# Tuning a nanobody against a bacterial RNA-binding protein

The starting design is a 126-residue nanobody set against a largely helical surface of an RNA-binding protein, or possibly one domain of it, from an unclassified Candidatus Omnitrophota bacterium. Every structure and binding outcome here is a computed prediction, not a laboratory measurement.

Target sequence: MRKQAASIKEVLKDVLKGMSGEKKQKIDRIKEAWLGALEPTASAHAQPVAFKAKRLVVSIDSSAWMYELNLKKPQIHRQLNEKLKKDDIFIKEMVFRIGEV

Starting binder: QVQLVESGGGLVQAGGSLRLSCAVSGRSFSTIFLGWFRQAPGKEREFVATINLVNGNTLYADSVKGRFTISRDTAKNMVFLQMNSLKIEDTALYYCAVYDYRRKLSVEDPRAWSYWGQGTQVTVSS

Folding the sequences together gives this model.
Amino acid sequence: MRKQAASIKEVLKDVLKGMSGEKKQKIDRIKEAWLGALEPTASAHAQPVAFKAKRLVVSIDSSAWMYELNLKKPQIHRQLNEKLKKDDIFIKEMVFRIGEV
Amino acid sequence: QVQLVESGGGLVQAGGSLRLSCAVSGRSFSTIFLGWFRQAPGKEREFVATINLVNGNTLYADSVKGRFTISRDTAKNMVFLQMNSLKIEDTALYYCAVYDYRRKLSVEDPRAWSYWGQGTQVTVSS
């Protein structure tokens, strides 16, 4: 009971605050790892938008890209956690949603 | 900050080959995609090729696919563009740049890229 799920709004607020503070934030490290796992054609269509309580939300801008990326979701999830291990970041759950990227 | 320097341009006859180099210096920890663009006189910059420096995946413009190969040497912080079967229409100033994922634009869109080098001229003669 020591960890609570945070709302997406609260996670976005923390990300924006950290970006203005000139320090590299967890979300930026996750975005870089995400980009490193993609084919170049996918980069503008799907991006992490929030990370809180070990839950990563990825926005995807179309149902076609949603379908394509869901097929690779377990692989991408494993690749992210392997890459982010050195940053002491662990993603327990990855959620894909249709939304602006 | 990242600095990019292109080299390897020159004059070559049609059907010939050239290899361009892009040397990357400075802070490159956020450098994931590196790409080549070209600009012919009177035209806008157009996408040529990109490589994901982490996983090696590439994308080529249709006009160069099968003739150009982008590659990397991570130990030397360099990216290369091997250009074979050169055509007169390949004549251009060639630039390398780093993709800025925060702009949320396609890798083929020159507005998505930063840290442009000064360019290296490739001239293909008949």

Numbering is sequential along each chain, not by an antibody scheme. In the binder's CDR2, N52 and N55 hydrogen-bond to target backbone between L35 and L38, where a helix gives way to a loop. Binder residues I32, F33, Y99 and Y101 gather around target L35, while F33, T50, L59 and V107 surround target P40.

All mutations are in the binder, and each round is compared with the template, the best design so far.

## Round 1: N57S

In this binder, N57S greatly boosts predicted binding. The CDR2 asparagine only grazes target L38, E39 and P40, whereas serine hydrogen-bonds to the L38 backbone and rests against E39. The shorter side chain probably fits closer to this loop. N57S joins the template.

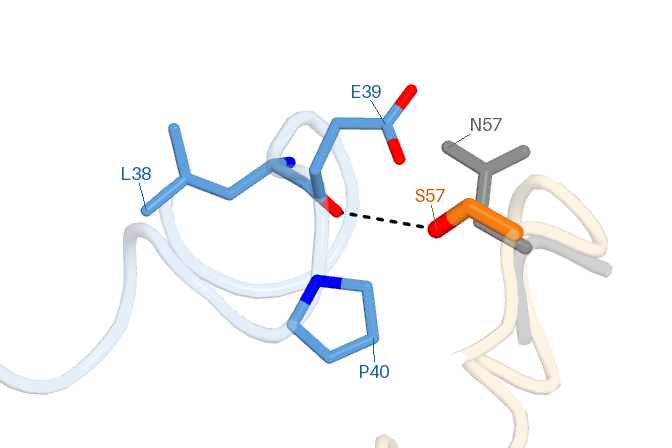
N57S beside target L38, E39 and P40, with the old side chain gray, the new one orange and target residues blue. Throughout, dashed lines are the polar contacts of just the one model drawn; some don't hold up in repeat predictions, and the text doesn't count them.

## Round 2: N55Y and Y101P

What this variant does to predicted binding is reduce it sharply. In the template, N55 bonds to the backbone of target G36 and L38, and Y101 in CDR3 lies along target K31, E32 and L35. The variant cannot be placed reliably, and either mutation could be responsible.

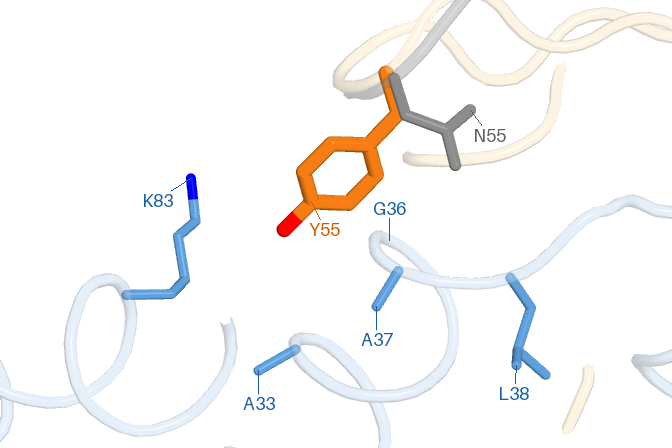
N55Y laid onto the earlier design's pose, near target G36, A37 and L38.

## Round 3: F33M

With F33M, the binder is predicted to hold the target about as tightly, and the template stays. Methionine keeps this CDR1 position's contacts with target L35 and P40 but not S43, and binder N52 loses its bond to target G36. The aromatic ring seems dispensable when a flexible hydrophobic chain replaces it.

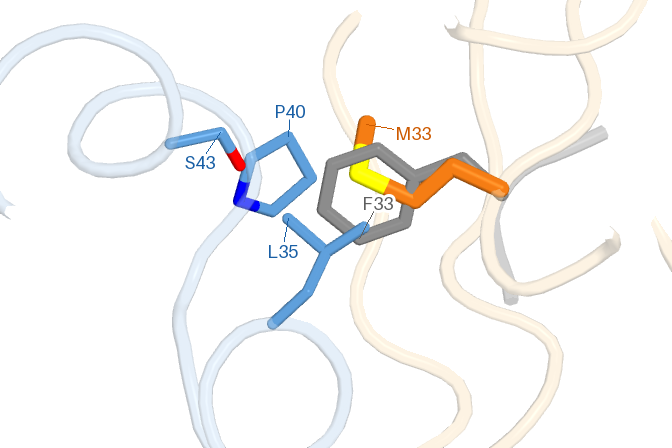
F33M with target L35, P40 and S43.

## Round 4: V107N

V107N greatly reduces predicted binding. Both side chains at this CDR3 position touch target P40, but binder Y99 loses contact with target L35. A polar amide is probably a poor partner for the nonpolar proline ring.

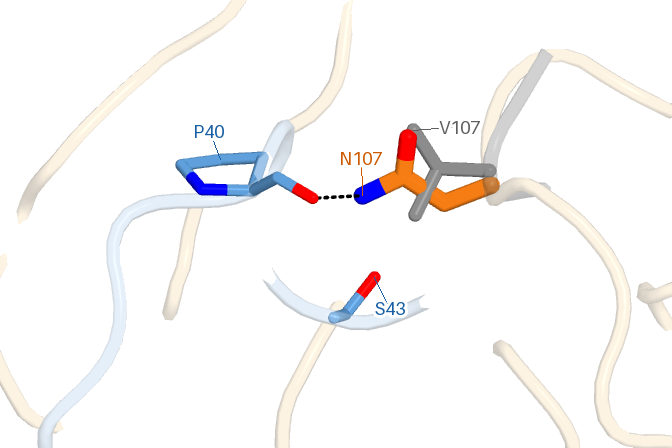
V107N with target P40 and S43.

## Round 5: K104R

What K104R does to predicted binding is essentially nothing, so it is not kept. Lysine and arginine both reach from CDR3 to target V101. Arginine also brings its positive charge near target K31, with no evident net cost.

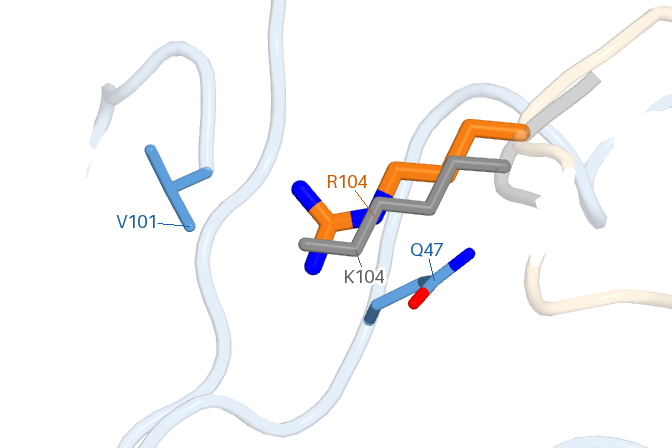
K104R with target Q47 and V101.

## Round 6: I32L

With I32L, the binder is expected to bind far less tightly. Isoleucine in CDR1 leans on target L35, while leucine finds no lasting contact, and binder S57 lets go of target L38 and E39. The side chains are isomers, so shape probably matters here beyond hydrophobicity.

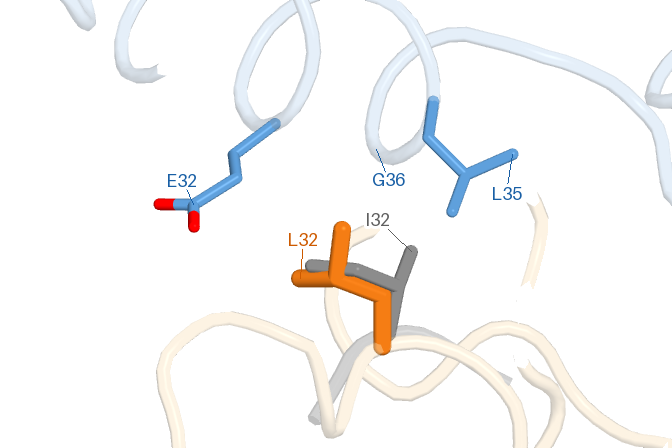
I32L near target E32, L35 and G36, with the old binder laid onto the new pose.

## Round 7: F29Y

In this binder, F29Y leaves predicted binding about the same and is not adopted. Phenylalanine in CDR1 has no stable partner on the target. Tyrosine reaches target E32, but the added contact brings no clear benefit.

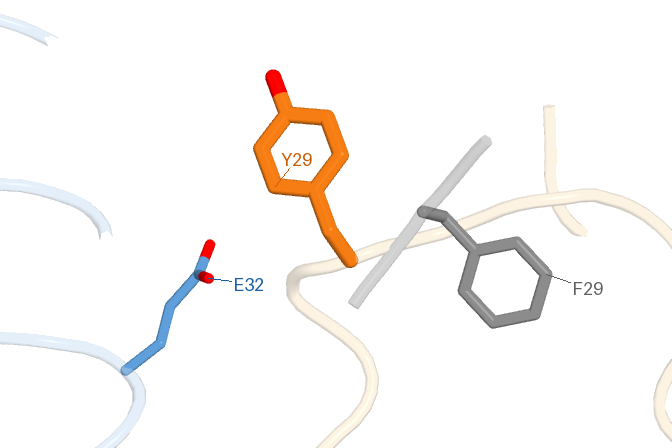
F29Y with target E32.

## Round 8: Y99I

The effect of Y99I on predicted binding is a large reduction. The CDR3 tyrosine spans target L35 and S43, whereas isoleucine engages neither, presumably for lack of reach. A new contact between binder I32 and target E32 does not compensate.

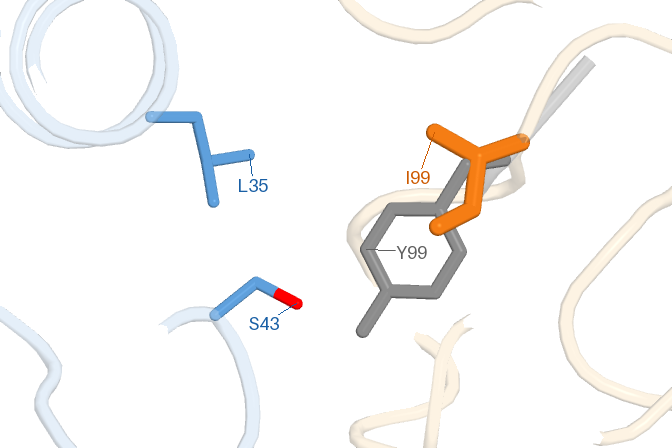
Y99I with target L35 and S43.

## Round 9: V107L

With V107L, the binder is predicted to bind much less tightly. Valine sits against target P40, but the leucine variant has no dependable placement. Together with V107N, this suggests a site that needs a side chain both small and nonpolar.

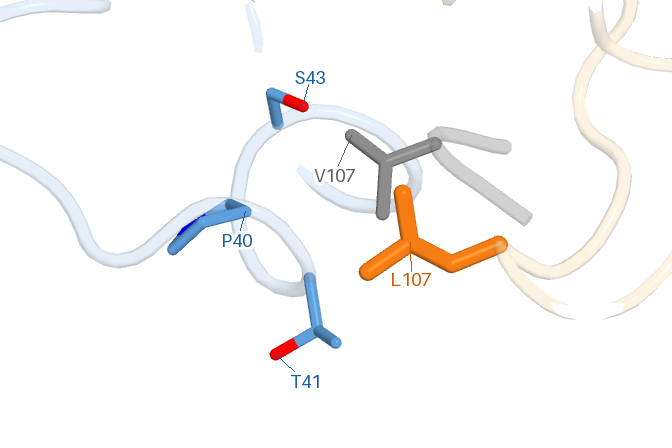
V107L with target P40, T41 and S43.

## Round 10: N52E and Y101Q

Together, these mutations greatly reduce predicted binding. The template's N52 bonds to the backbone of target L35, G36 and L38, and its Y101 covers target K31, E32 and L35. The variant's position is uncertain. Glutamate cannot donate hydrogen bonds to the carbonyls typically exposed at a helix end, and glutamine lacks tyrosine's broad face, so either could contribute.

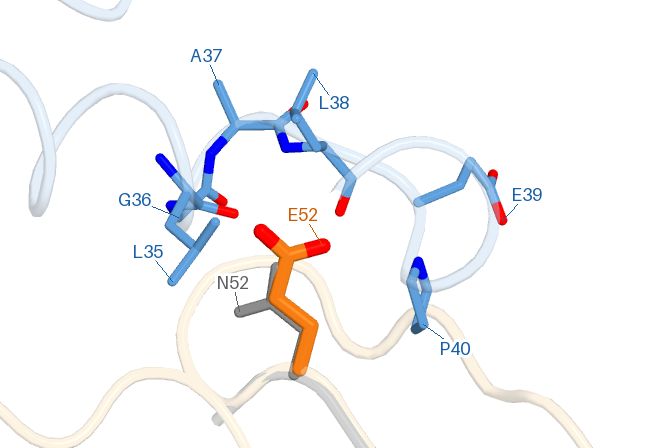
N52E laid onto the earlier design's pose, beside target L35 through P40.

## Round 11: S28T

What S28T does to modelled binding is next to nothing, and the template is unchanged. Neither residue at this CDR1 position has a persistent contact with the target, which probably explains the tolerance.

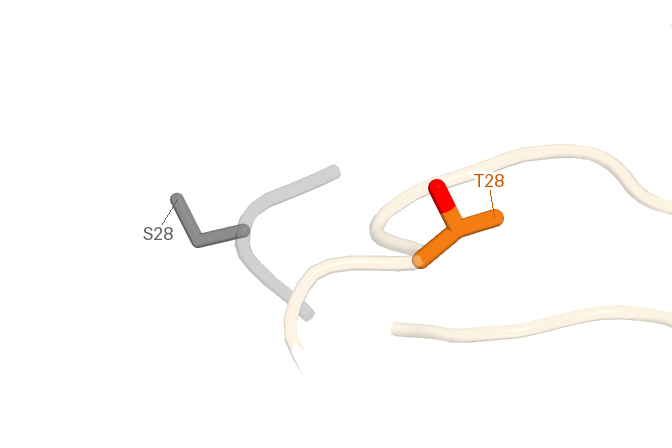
S28T, with the old binder laid onto the new pose and no target residue close enough to draw.

## Round 12: F33I and S57I

With this pair, the binder is expected to bind far more weakly. The template's F33 touches target L35, P40 and S43, and its S57 bonds to target L38 and touches E39. No trustworthy arrangement emerges for the variant. Losing the serine hydroxyl is a plausible cause, but its effect cannot be separated from that of F33I.

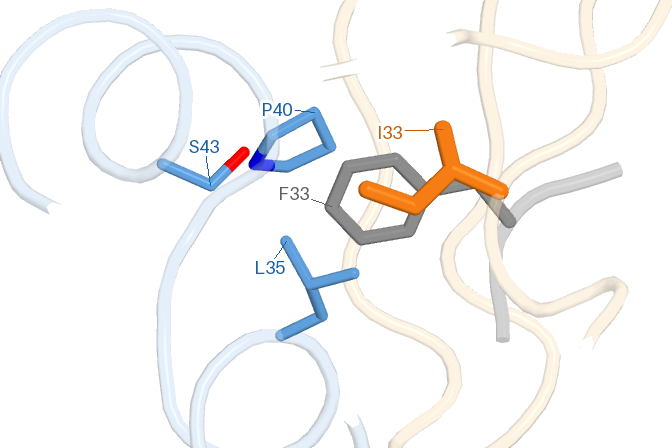
F33I with target L35, P40 and S43.

## Round 13: N55L

In this binder, N55L sharply lowers predicted binding. Leucine lies against target G36 and A37 but cannot make asparagine's hydrogen bonds to the G36 and L38 backbone. Binder S57 also disengages from target L38 and E39. Nonpolar contact seems a poor substitute for this polar network.

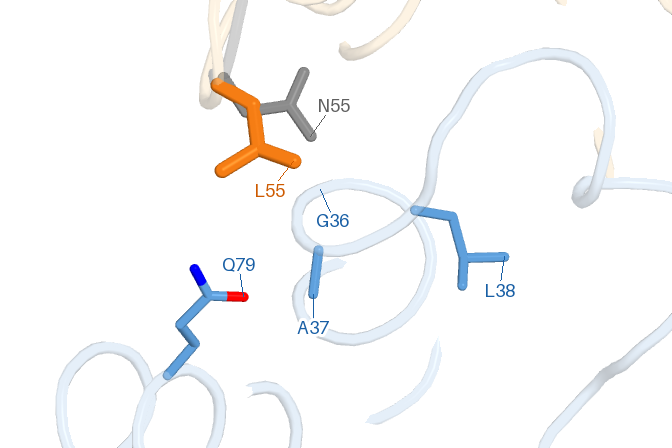
N55L with target G36, A37 and L38.

## Round 14: L105P

What L105P does to predicted binding is reduce it. Leucine and proline alike only brush target A44, so the contacts do not explain the loss. Proline may restrict the shape of CDR3.

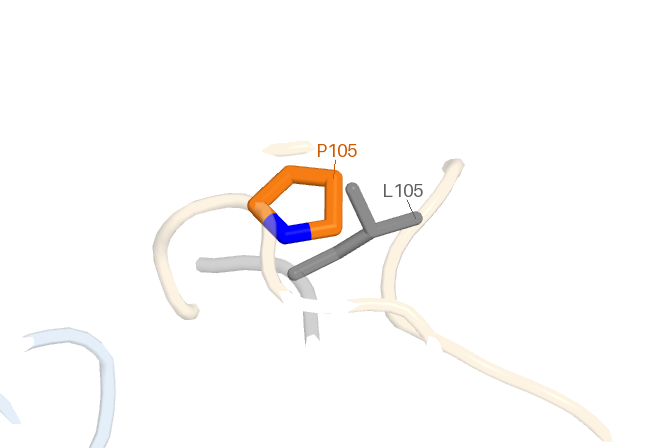
L105P, with no target residue close enough to draw.

## Round 15: F33V and L105N

With both mutations, the binder is predicted to bind far less tightly. Valine retains target L35 but loses P40 and S43, while position 105 still only skims target A44. Binder S57 loses its bond to target L38, although binder I32 gains contact with target E32. Valine may be too short to cover P40, but L105N could also contribute.

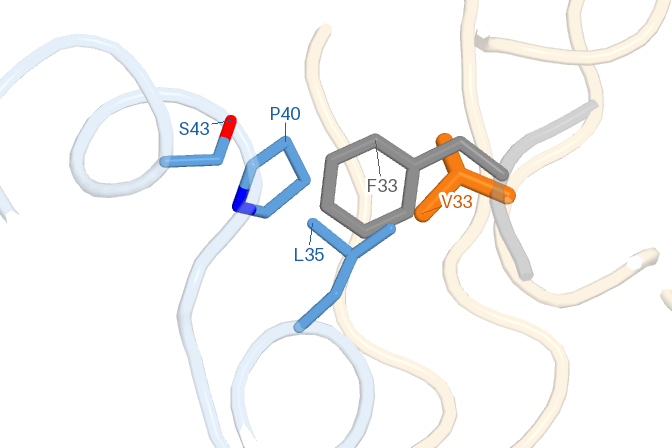
F33V with target L35, P40 and S43.

## Round 16: F29S and F33L

In this binder, the pair boosts predicted binding. S29 hydrogen-bonds to target E32, where phenylalanine had no lasting contact, and binder I32 now touches E32 too. L33 keeps target P40 while giving up L35 and S43. The smaller residues may let CDR1 settle against the helix, though neither can be credited alone. Both join the template.

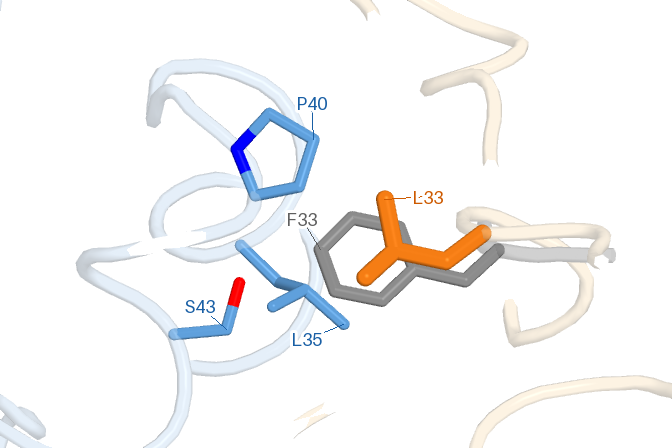
F33L with target L35, P40 and S43.

## Round 17: I32P

Relative to the template, the predicted effect of I32P is a large loss of binding. Proline keeps target L35 but trades E32 for G36, and binder S29 loses its bond to target E32. As with I32L, a changed shape seems to unsettle other contacts.

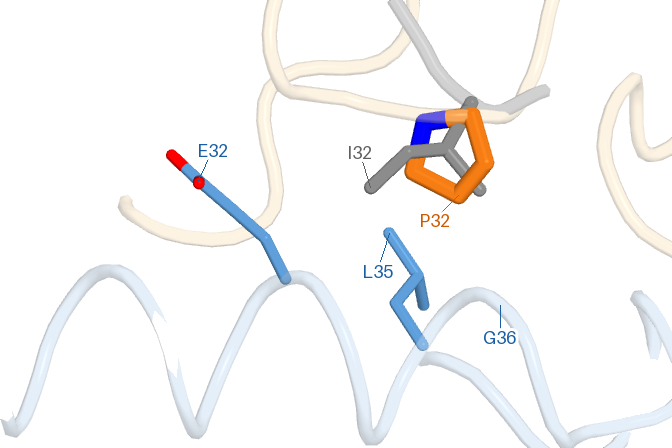
I32P with target E32, L35 and G36.

## The resulting design: F29S, F33L and N57S

The best design comes from round 16. It is predicted to bind far better than the start, and its interface is modelled with confidence.

Final binder: QVQLVESGGGLVQAGGSLRLSCAVSGRSSSTILLGWFRQAPGKEREFVATINLVNGSTLYADSVKGRFTISRDTAKNMVFLQMNSLKIEDTALYYCAVYDYRRKLSVEDPRAWSYWGQGTQVTVSS

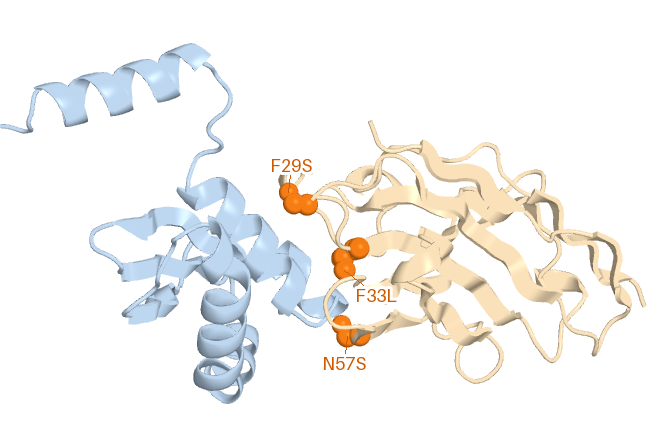
The final complex, with the target pale blue, the binder pale orange and the F29S, F33L and N57S side chains as orange spheres.

## What this target wants from a binder

The predictions favor short hydrogen-bonding side chains facing the target backbone from L35 to L38: asparagine at binder positions 52 and 55, and serine at 57.

Around target L35 and P40, they favor closely fitted hydrophobic surfaces: isoleucine at binder position 32, tyrosine at 99 and valine at 107. Binder Y101 also covers L35, though it is never changed alone. Position 33 accommodates phenylalanine or methionine, and leucine there is favored in combination with a serine at 29 that bonds to target E32.

The predictions argue against a hydrophobic replacement at binder position 55, leucine or proline at 32, a shorter aliphatic chain at 99, added bulk or polarity at 107, and proline at 105. Conservative swaps are tolerated at 28 and 104, but at 32 and 107 even a closely related side chain carries a large predicted cost.